Editing a minibinder against a bacterial four-helix bundle

The target was a four-helix bundle protein from an Acidobacteriota bacterium. Its binding site combined a loop near the N-terminus with a helical surface of mixed charged and hydrophobic residues.

Target sequence: MQQTKLTLSGKPFDIHERLLLFACDIVRVTQFLHTRGPIGRRLSYQILDAGTSVGSNVEEADGASSHKDFIAKNRIALKEAKETRFRLRVCQRTRLLSPEFDSVVLESDELVRIIGKIVHNARRNAIANGR

The binder had 64 residues and three helices, with a long loop between the first two.

Starting sequence: TREEVIQALVDLILSPADEDEEDDPDNRSAFSSVEEFREHRGYKEMTDEELRERLKYYEELFNR

Predicted complex (target, then binder):
């Protein structure tokens, strides 16, 4: 059990806590990749940058000054999440990552879907409500 | 019912974000089936209260 906060089931569902734990998992992923030769090391820098930025952009979006700003910041988070997911998939398929990291790849996919829905629904609500 | 709440959670999380991503090959789930996803999240082991709390959270998150 490696999580810092627990619910009754022991699994966080708050998007900010999930993204913080994801960023921590990204650190572990990049530490492992750093040991995998020059290609792994190069990919680790890109994954670290994008993967740890997702949560900070979502937090900035919660502090947005307008609904338009909220959408814009979450779109940045979505871009970073998609880049992270793609590179994690590359590392997984090329065996630069061991199977112990499969859960991080799965989480990246879920987070892309969740953030994508935040953006999509916020844009739809902006059109419907003139925001 | 409990099963209806679980299905609603699955639908909220796994459905495509928008129409453009529905057929995008990069949006395919890493899970081989919905049952594998449900097992991964541990919904069967949660109480009814935990399930409803999660459902309410995601419904509110997606309504902003």
């Amino acid at each position: 059990m490696q999580q810092t906060k627990l619910t009754l089931s022991g699994k966080p569902f708050d998007i900010h806590e999930r993204l913080l734990l994801f960023a921590c998992d990204i650190v572990r992923v990049t530490q492992f990749l750093h040991t995998r030769g020059p290609i792994g090391r190069r990919l680790s820098y890109q994954i670290l940058d994008a993967g740890t930025s997702v949560g900070s952009n979502v937090e900035e979006a919660d502090g947005a000054s307008s609904h338009k700003d909220f959408i814009a910041k979450n779109r940045i988070a979505l871009k970073e999440a998609k880049e992270t997911r793609f590179r994690l998939r590359v590392c997984q398929r090329t065996r630069l990552l061991s199977p112990e990291f499969d859960s991080v790849v799965l989480e990246s996919d879920e987070l892309v879907r969740i953030i994508g829905k935040i953006v999509h629904n916020a844009r739809r609500n902006a059109i419907a409500n003139g925001r | 019912t409990r099963e209806e709440v679980i299905q609603a959670l699955v639908d909220l999380i796994l459905s495509p974000a928008d129409e453009d991503e529905e057929d995008d090959p990069d949006n395919r789930s890493a899970f081989s089936s919905v049952e594998e996803f449900r097992e991964h999240r541990g919904y069967k082991e949660m109480t009814d209260e935990e399930l409803r709390e999660r459902l309410k959270y995601y419904e509110e998150l997606f309504n902003r």

All structures and effects on binding described here were computed, not measured. Each candidate was made from the best design so far, the incumbent, and compared with it.

The first candidate carried A30L in the long loop, where Ala30 rested against the target's Leu106. It tied with the incumbent on predicted affinity and was set aside. Leucine also reached the target's Val105 and Asp109, but the binder's Glu21 lost its salt bridge to target Lys82, perhaps cancelling the gain.

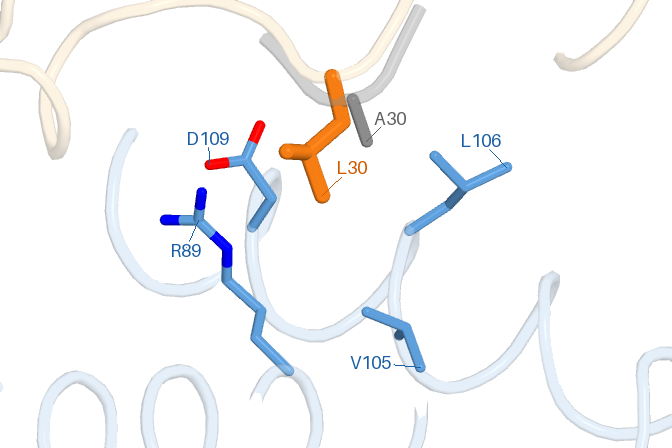
A30L beside target Val105, Leu106 and Asp109, with the old side chain gray, the new one orange and target residues blue. Only one of the repeated predictions is pictured each time, with dashes for its possible hydrogen bonds; the text follows the consensus of the predictions, so the two can differ.

Next came D26Q+F37L+Y57E. The backbone of Asp26 hydrogen-bonded to target Arg89, Phe37 lay against target Glu110, and Tyr57 engaged target Phe13, Asp14 and Ile15. This was probably a worse binder, by the prediction, and was dropped. It could not be placed reliably on the target. Removing two aromatic rings from the interface may have hurt, but no edit could be singled out.

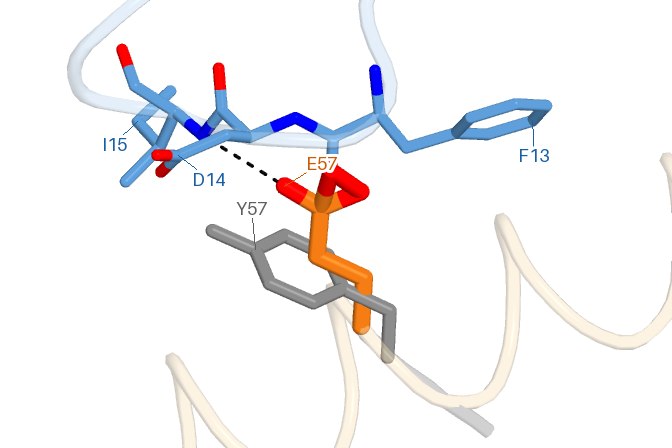
Y57E with target Phe13, Asp14 and Ile15.

R54L replaced a third-helix arginine that hydrogen-bonded to the target's Thr7 and Lys11 backbone and leaned on its Phe13. The computed outcome was flat for binding, so the incumbent stayed. Leucine kept only the Phe13 contact, suggesting that the arginine's hydrogen bonds added little overall.

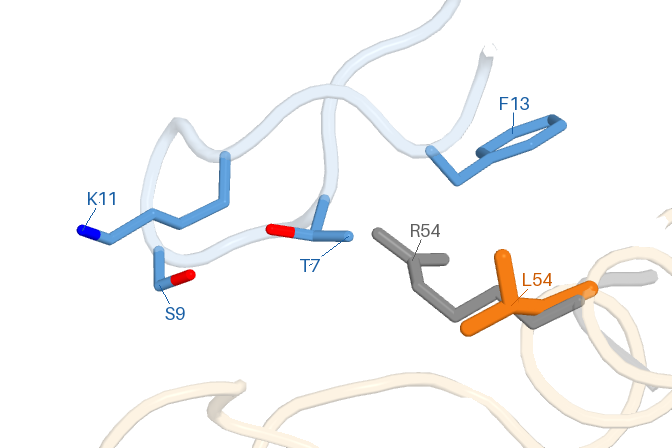
R54L with target Thr7, Lys11 and Phe13.

A30L+F31W+R54A changed that same arginine, along with Ala30 and Phe31, both of which touched target Leu106. The variant won on predicted affinity and became the incumbent. Leu30 lay against target Arg89 and Asp109, bonding to the latter through its backbone. Trp31 added a hydrogen bond to target Glu110, and Ala54 still touched target Phe13. The loop may have settled more snugly, though the credit belonged to the combination.

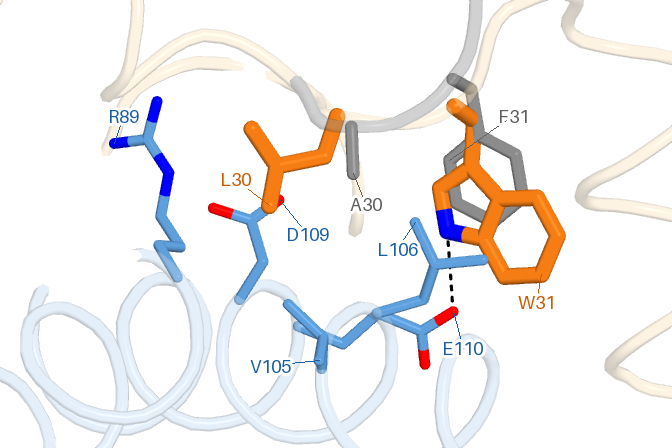
A30L and F31W with target Arg89, Leu106, Asp109 and Glu110.

A54N put a polar side chain where alanine met target Phe13. It was predicted to be a neutral change and was not kept. Asparagine made the same contact, as had every residue tried there, so the position appeared tolerant.

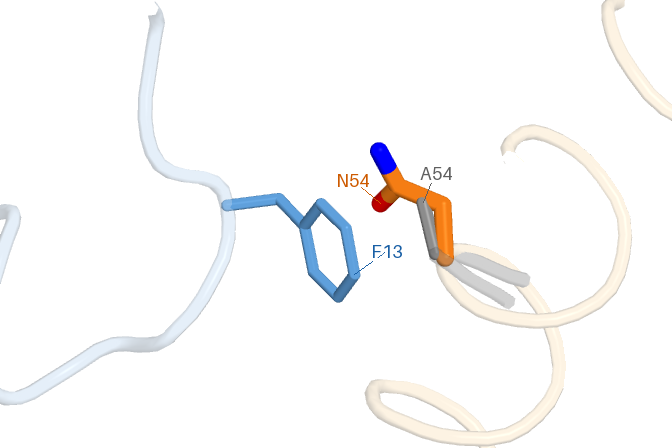
A54N with target Phe13.

S15N+P16V+M46K altered three loop residues. The backbone of Ser15 bonded to target Lys117, Pro16 grazed target Arg113 and Lys117, and Met46 sat against target Thr7. The computed outcome was strongly negative for binding, and the candidate was discarded. No dependable model of the complex emerged. Losing proline's rigidity or putting a charge at a packing position could each have contributed.

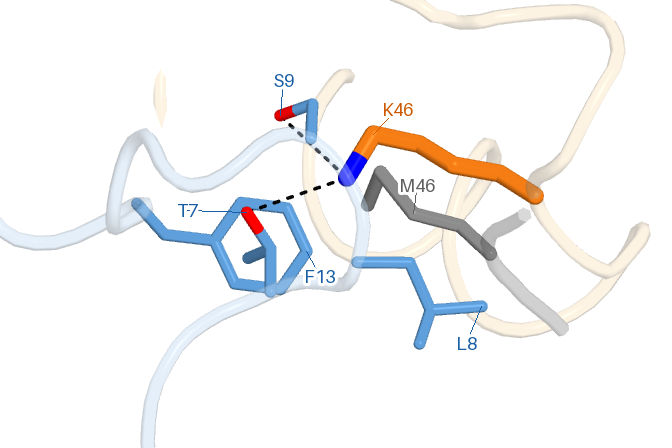
M46K with target Thr7, Leu8 and Phe13.

S15P changed only the serine whose backbone bonded to target Lys117. It tied on predicted affinity, and serine stayed. Proline preserved the bond, plausibly because a backbone carbonyl can accept one whatever the side chain.

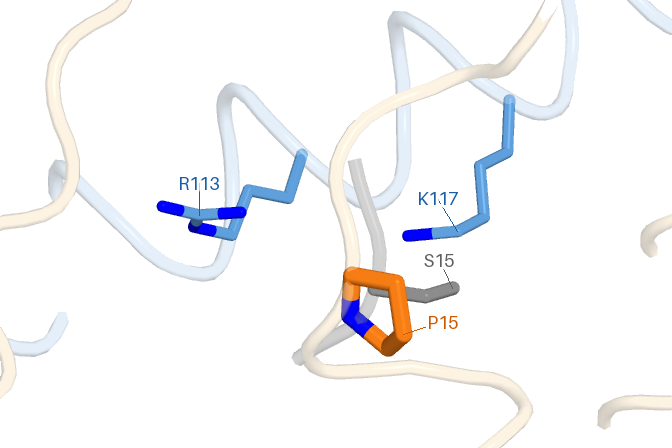
S15P with target Arg113 and Lys117.

W31F restored phenylalanine where tryptophan touched target Leu106 and hydrogen-bonded to target Glu110. Modelling marked it as probably a better binder, and it took over as incumbent. Phe31 packed against both residues, while the binder's Leu30 gained contact with target Arg85 and its Ser15 added a hydrogen bond to target Lys117. The smaller ring may have let the loop fit better, outweighing the bond it gave up.

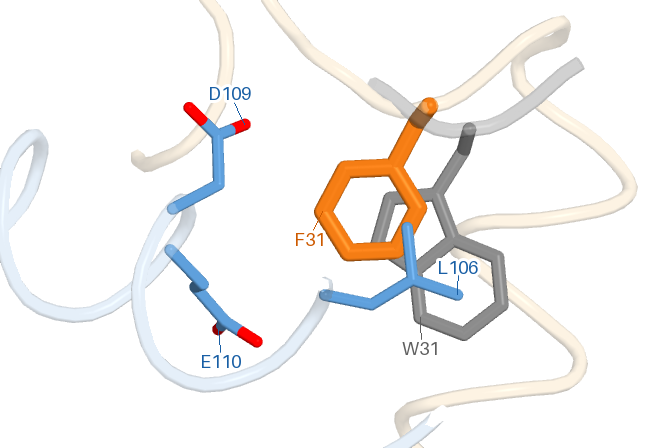
W31F with target Leu106, Asp109 and Glu110.

In S29T+V34D, the loop's Ser29 had only brushed target Asp109 and Arg113, and the second helix's Val34 had no lasting target contact. The computed outcome was positive for binding, and both edits were carried forward. Thr29 hydrogen-bonded to Asp109, whereas Asp34 found no steady partner. The new bond was a plausible cause, although neither edit was tested alone.

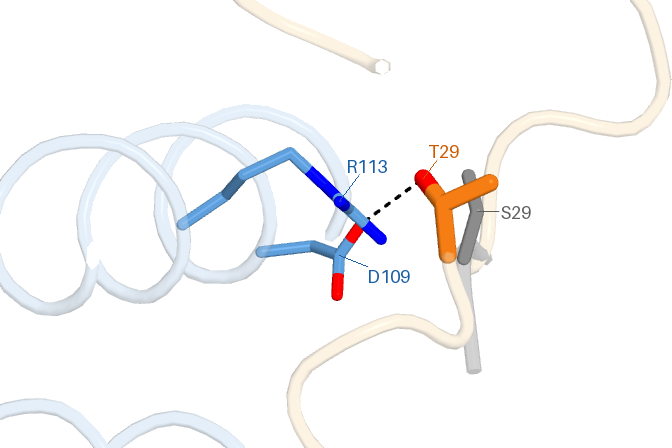
S29T with target Asp109 and Arg113.

I13D+E50Q replaced Ile13, which lay against target Glu110 from the first helix, and Glu50, which touched target Thr7 and bonded to the backbone of target Leu8. The variant lost heavily on predicted affinity and was rejected. Its placement was too uncertain to read contacts from. An aspartate facing Glu110 could have traded packing for repulsion, but E50Q may have shared the blame.

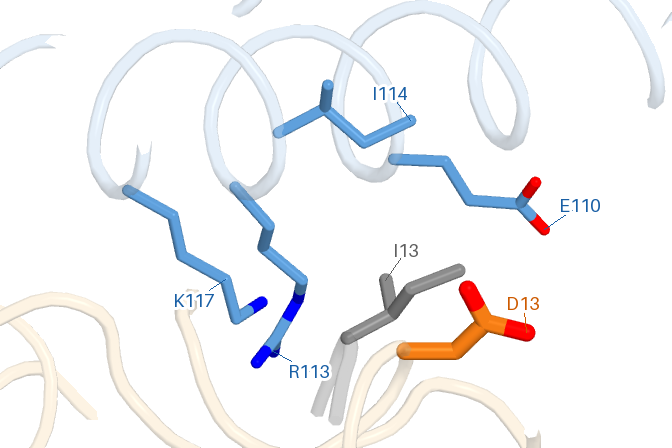
I13D with target Glu110, Arg113, Ile114 and Lys117.

K56Q removed a charge from the third helix, at a position with no consistent target contact. The prediction indicated a neutral change, and lysine remained. Glutamine did not engage the target either, which probably explained the tie.

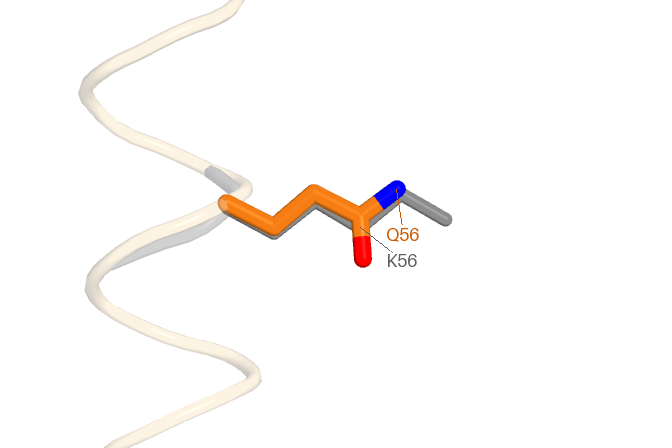
K56Q, with no target residue near enough to be drawn.

R28K+R52E+E59K combined a swap at Arg28, which skimmed target Asp109 and Arg113, with two charge reversals at third-helix positions lacking stable target contacts. The computed outcome was positive for binding, making this the incumbent. Lys28 only grazed Arg113 and the other two still had no steady partners, so the contacts did not explain the gain.

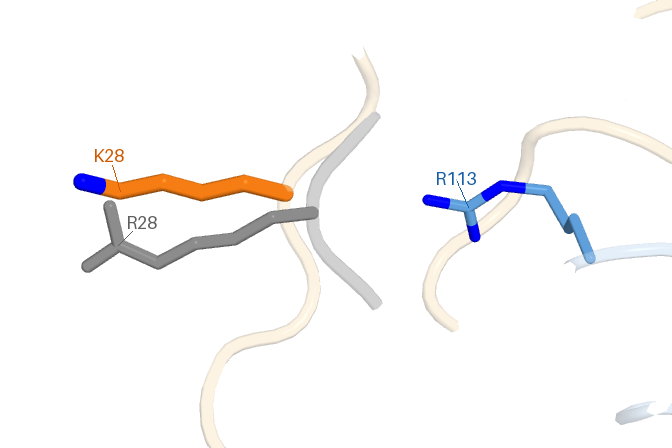
R28K with target Arg113.

In V5I+E36Q+K56Q, Glu36 had lightly touched target Leu106, while Val5 and Lys56 made no regular target contact. The variant tied on predicted affinity and was passed over. The replacements were just as peripheral, and a salt bridge gained between the binder's Arg41 and target Glu107 brought no evident benefit.

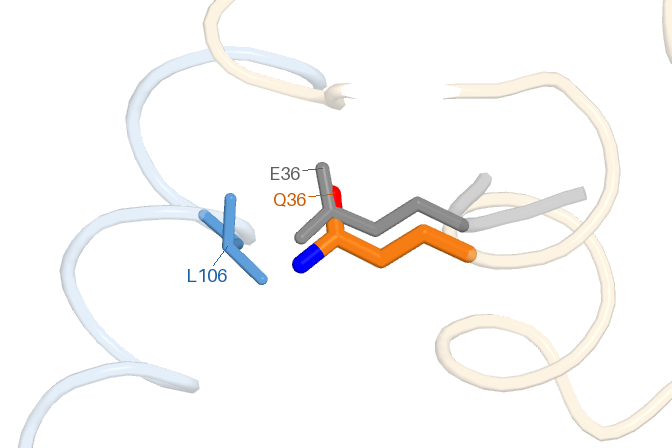
E36Q with target Leu106.

K28R returned arginine to the spot where lysine brushed target Arg113. This was probably neutral, according to the model, so lysine was retained. Arginine made only glancing contacts with target Arg85, Asp109 and Arg113, suggesting that either basic residue would serve.

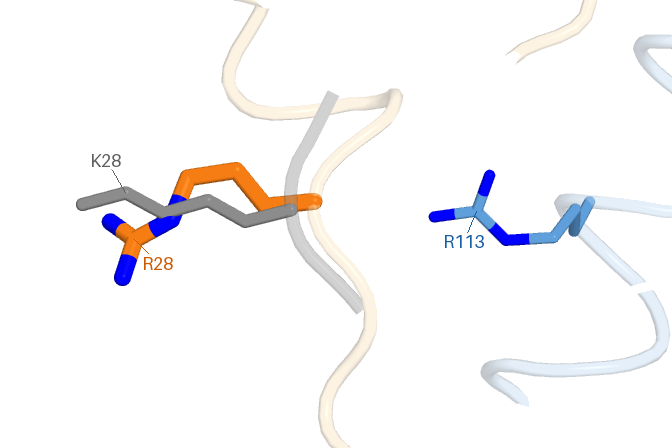
K28R with target Arg113.

R41N changed a second-helix arginine that bonded to the backbone of target Pro12 and pressed against target Glu110 and Arg18, bringing two positive charges together. The computed outcome was positive for binding, and the edit was adopted. Asn41 hydrogen-bonded to both Arg18 and Glu110. A neutral amide can accept and donate hydrogen bonds, so it likely relieved the repulsion while satisfying both oppositely charged neighbours.

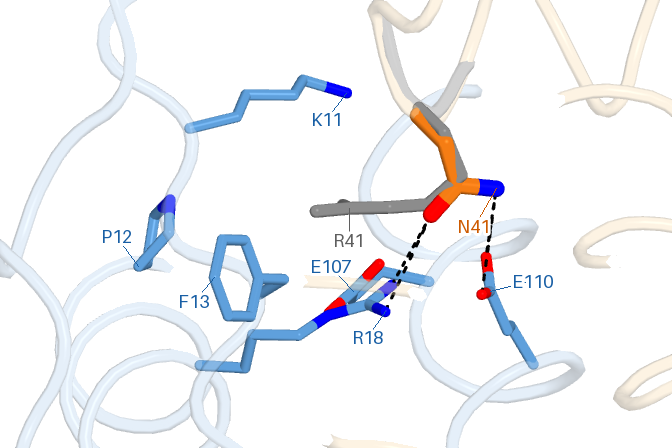
R41N with target Pro12, Arg18, Glu107 and Glu110.

L14M edited a first-helix residue that bonded to target Arg113 through its backbone. Against the incumbent, it tied on predicted affinity and was left behind. Methionine kept that bond, which presumably depended little on the choice between two similar side chains.

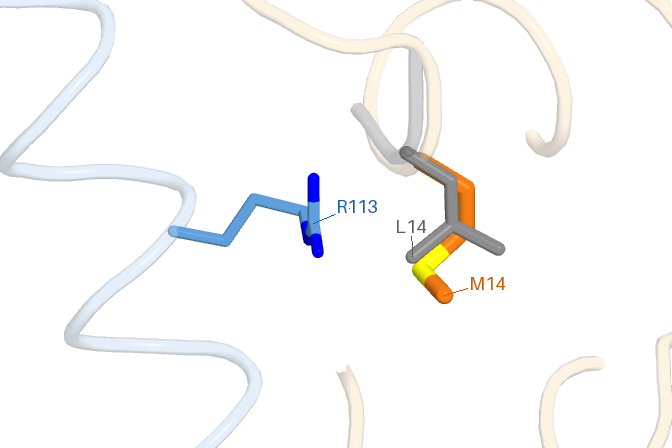
L14M with target Arg113.

D26E+E36F+N41R replaced Asp26, salt-bridged to target Lys82, Glu36, resting on target Leu106, and Asn41, bonded to target Arg18 and Glu110. It was predicted to be a far worse binder, and the incumbent stood. Glu26 lost the salt bridge, Phe36 stayed on Leu106, and Arg41 again crowded Arg18, despite pairing with target Glu107. Renewed repulsion fitted the earlier result at position 41, though the other edits may have deepened the loss.

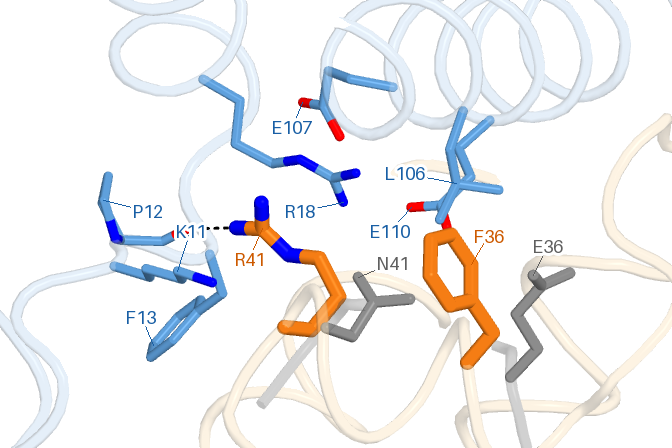
N41R and E36F with target Arg18, Leu106, Glu107 and Glu110.

The best design overall was therefore the one produced by R41N. It differed from the start by R28K+S29T+A30L+V34D+R41N+R52E+R54A+E59K and was predicted to bind far better, with a confidently modelled interface.

Final sequence: TREEVIQALVDLILSPADEDEEDDPDNKTLFSSDEEFREHNGYKEMTDEELEEALKYYKELFNR

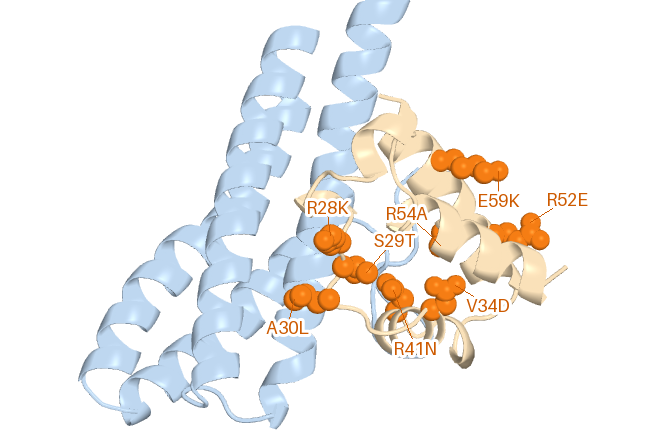
The final complex, with the target pale blue, the binder pale orange and side chains that differ from the start shown as orange spheres.

The predictions favored a binder loop fitted closely to the target helix bearing Leu106, Asp109 and Glu110. Phenylalanine suited binder position 31 better than tryptophan, and it was joined by a hydrophobic Leu30 and a hydrogen-bonding Thr29, both adopted within combinations. At binder position 41, they favored a neutral amide between target Arg18 and Glu110.

The binder's Tyr57, Tyr58, Leu61 and Phe62 supplied aromatic and hydrophobic cover for target Phe13, Ile15, Ile114 and Ile118, and its Asp26 and Arg64 paired with target Lys82 and Asp62, although none was tested alone. Backbone bonds held target Arg113 and Lys117, and binder positions 14, 15, 54 and 56 tolerated the single edits tried.

The clearest thing to avoid was a positive charge beside target Arg18. Less directly, the predictions also favored keeping the binder's Pro16, Asp26, Met46 and Glu50, preserving its rings at 37 and 57, and leaving position 13 hydrophobic rather than acidic next to target Glu110.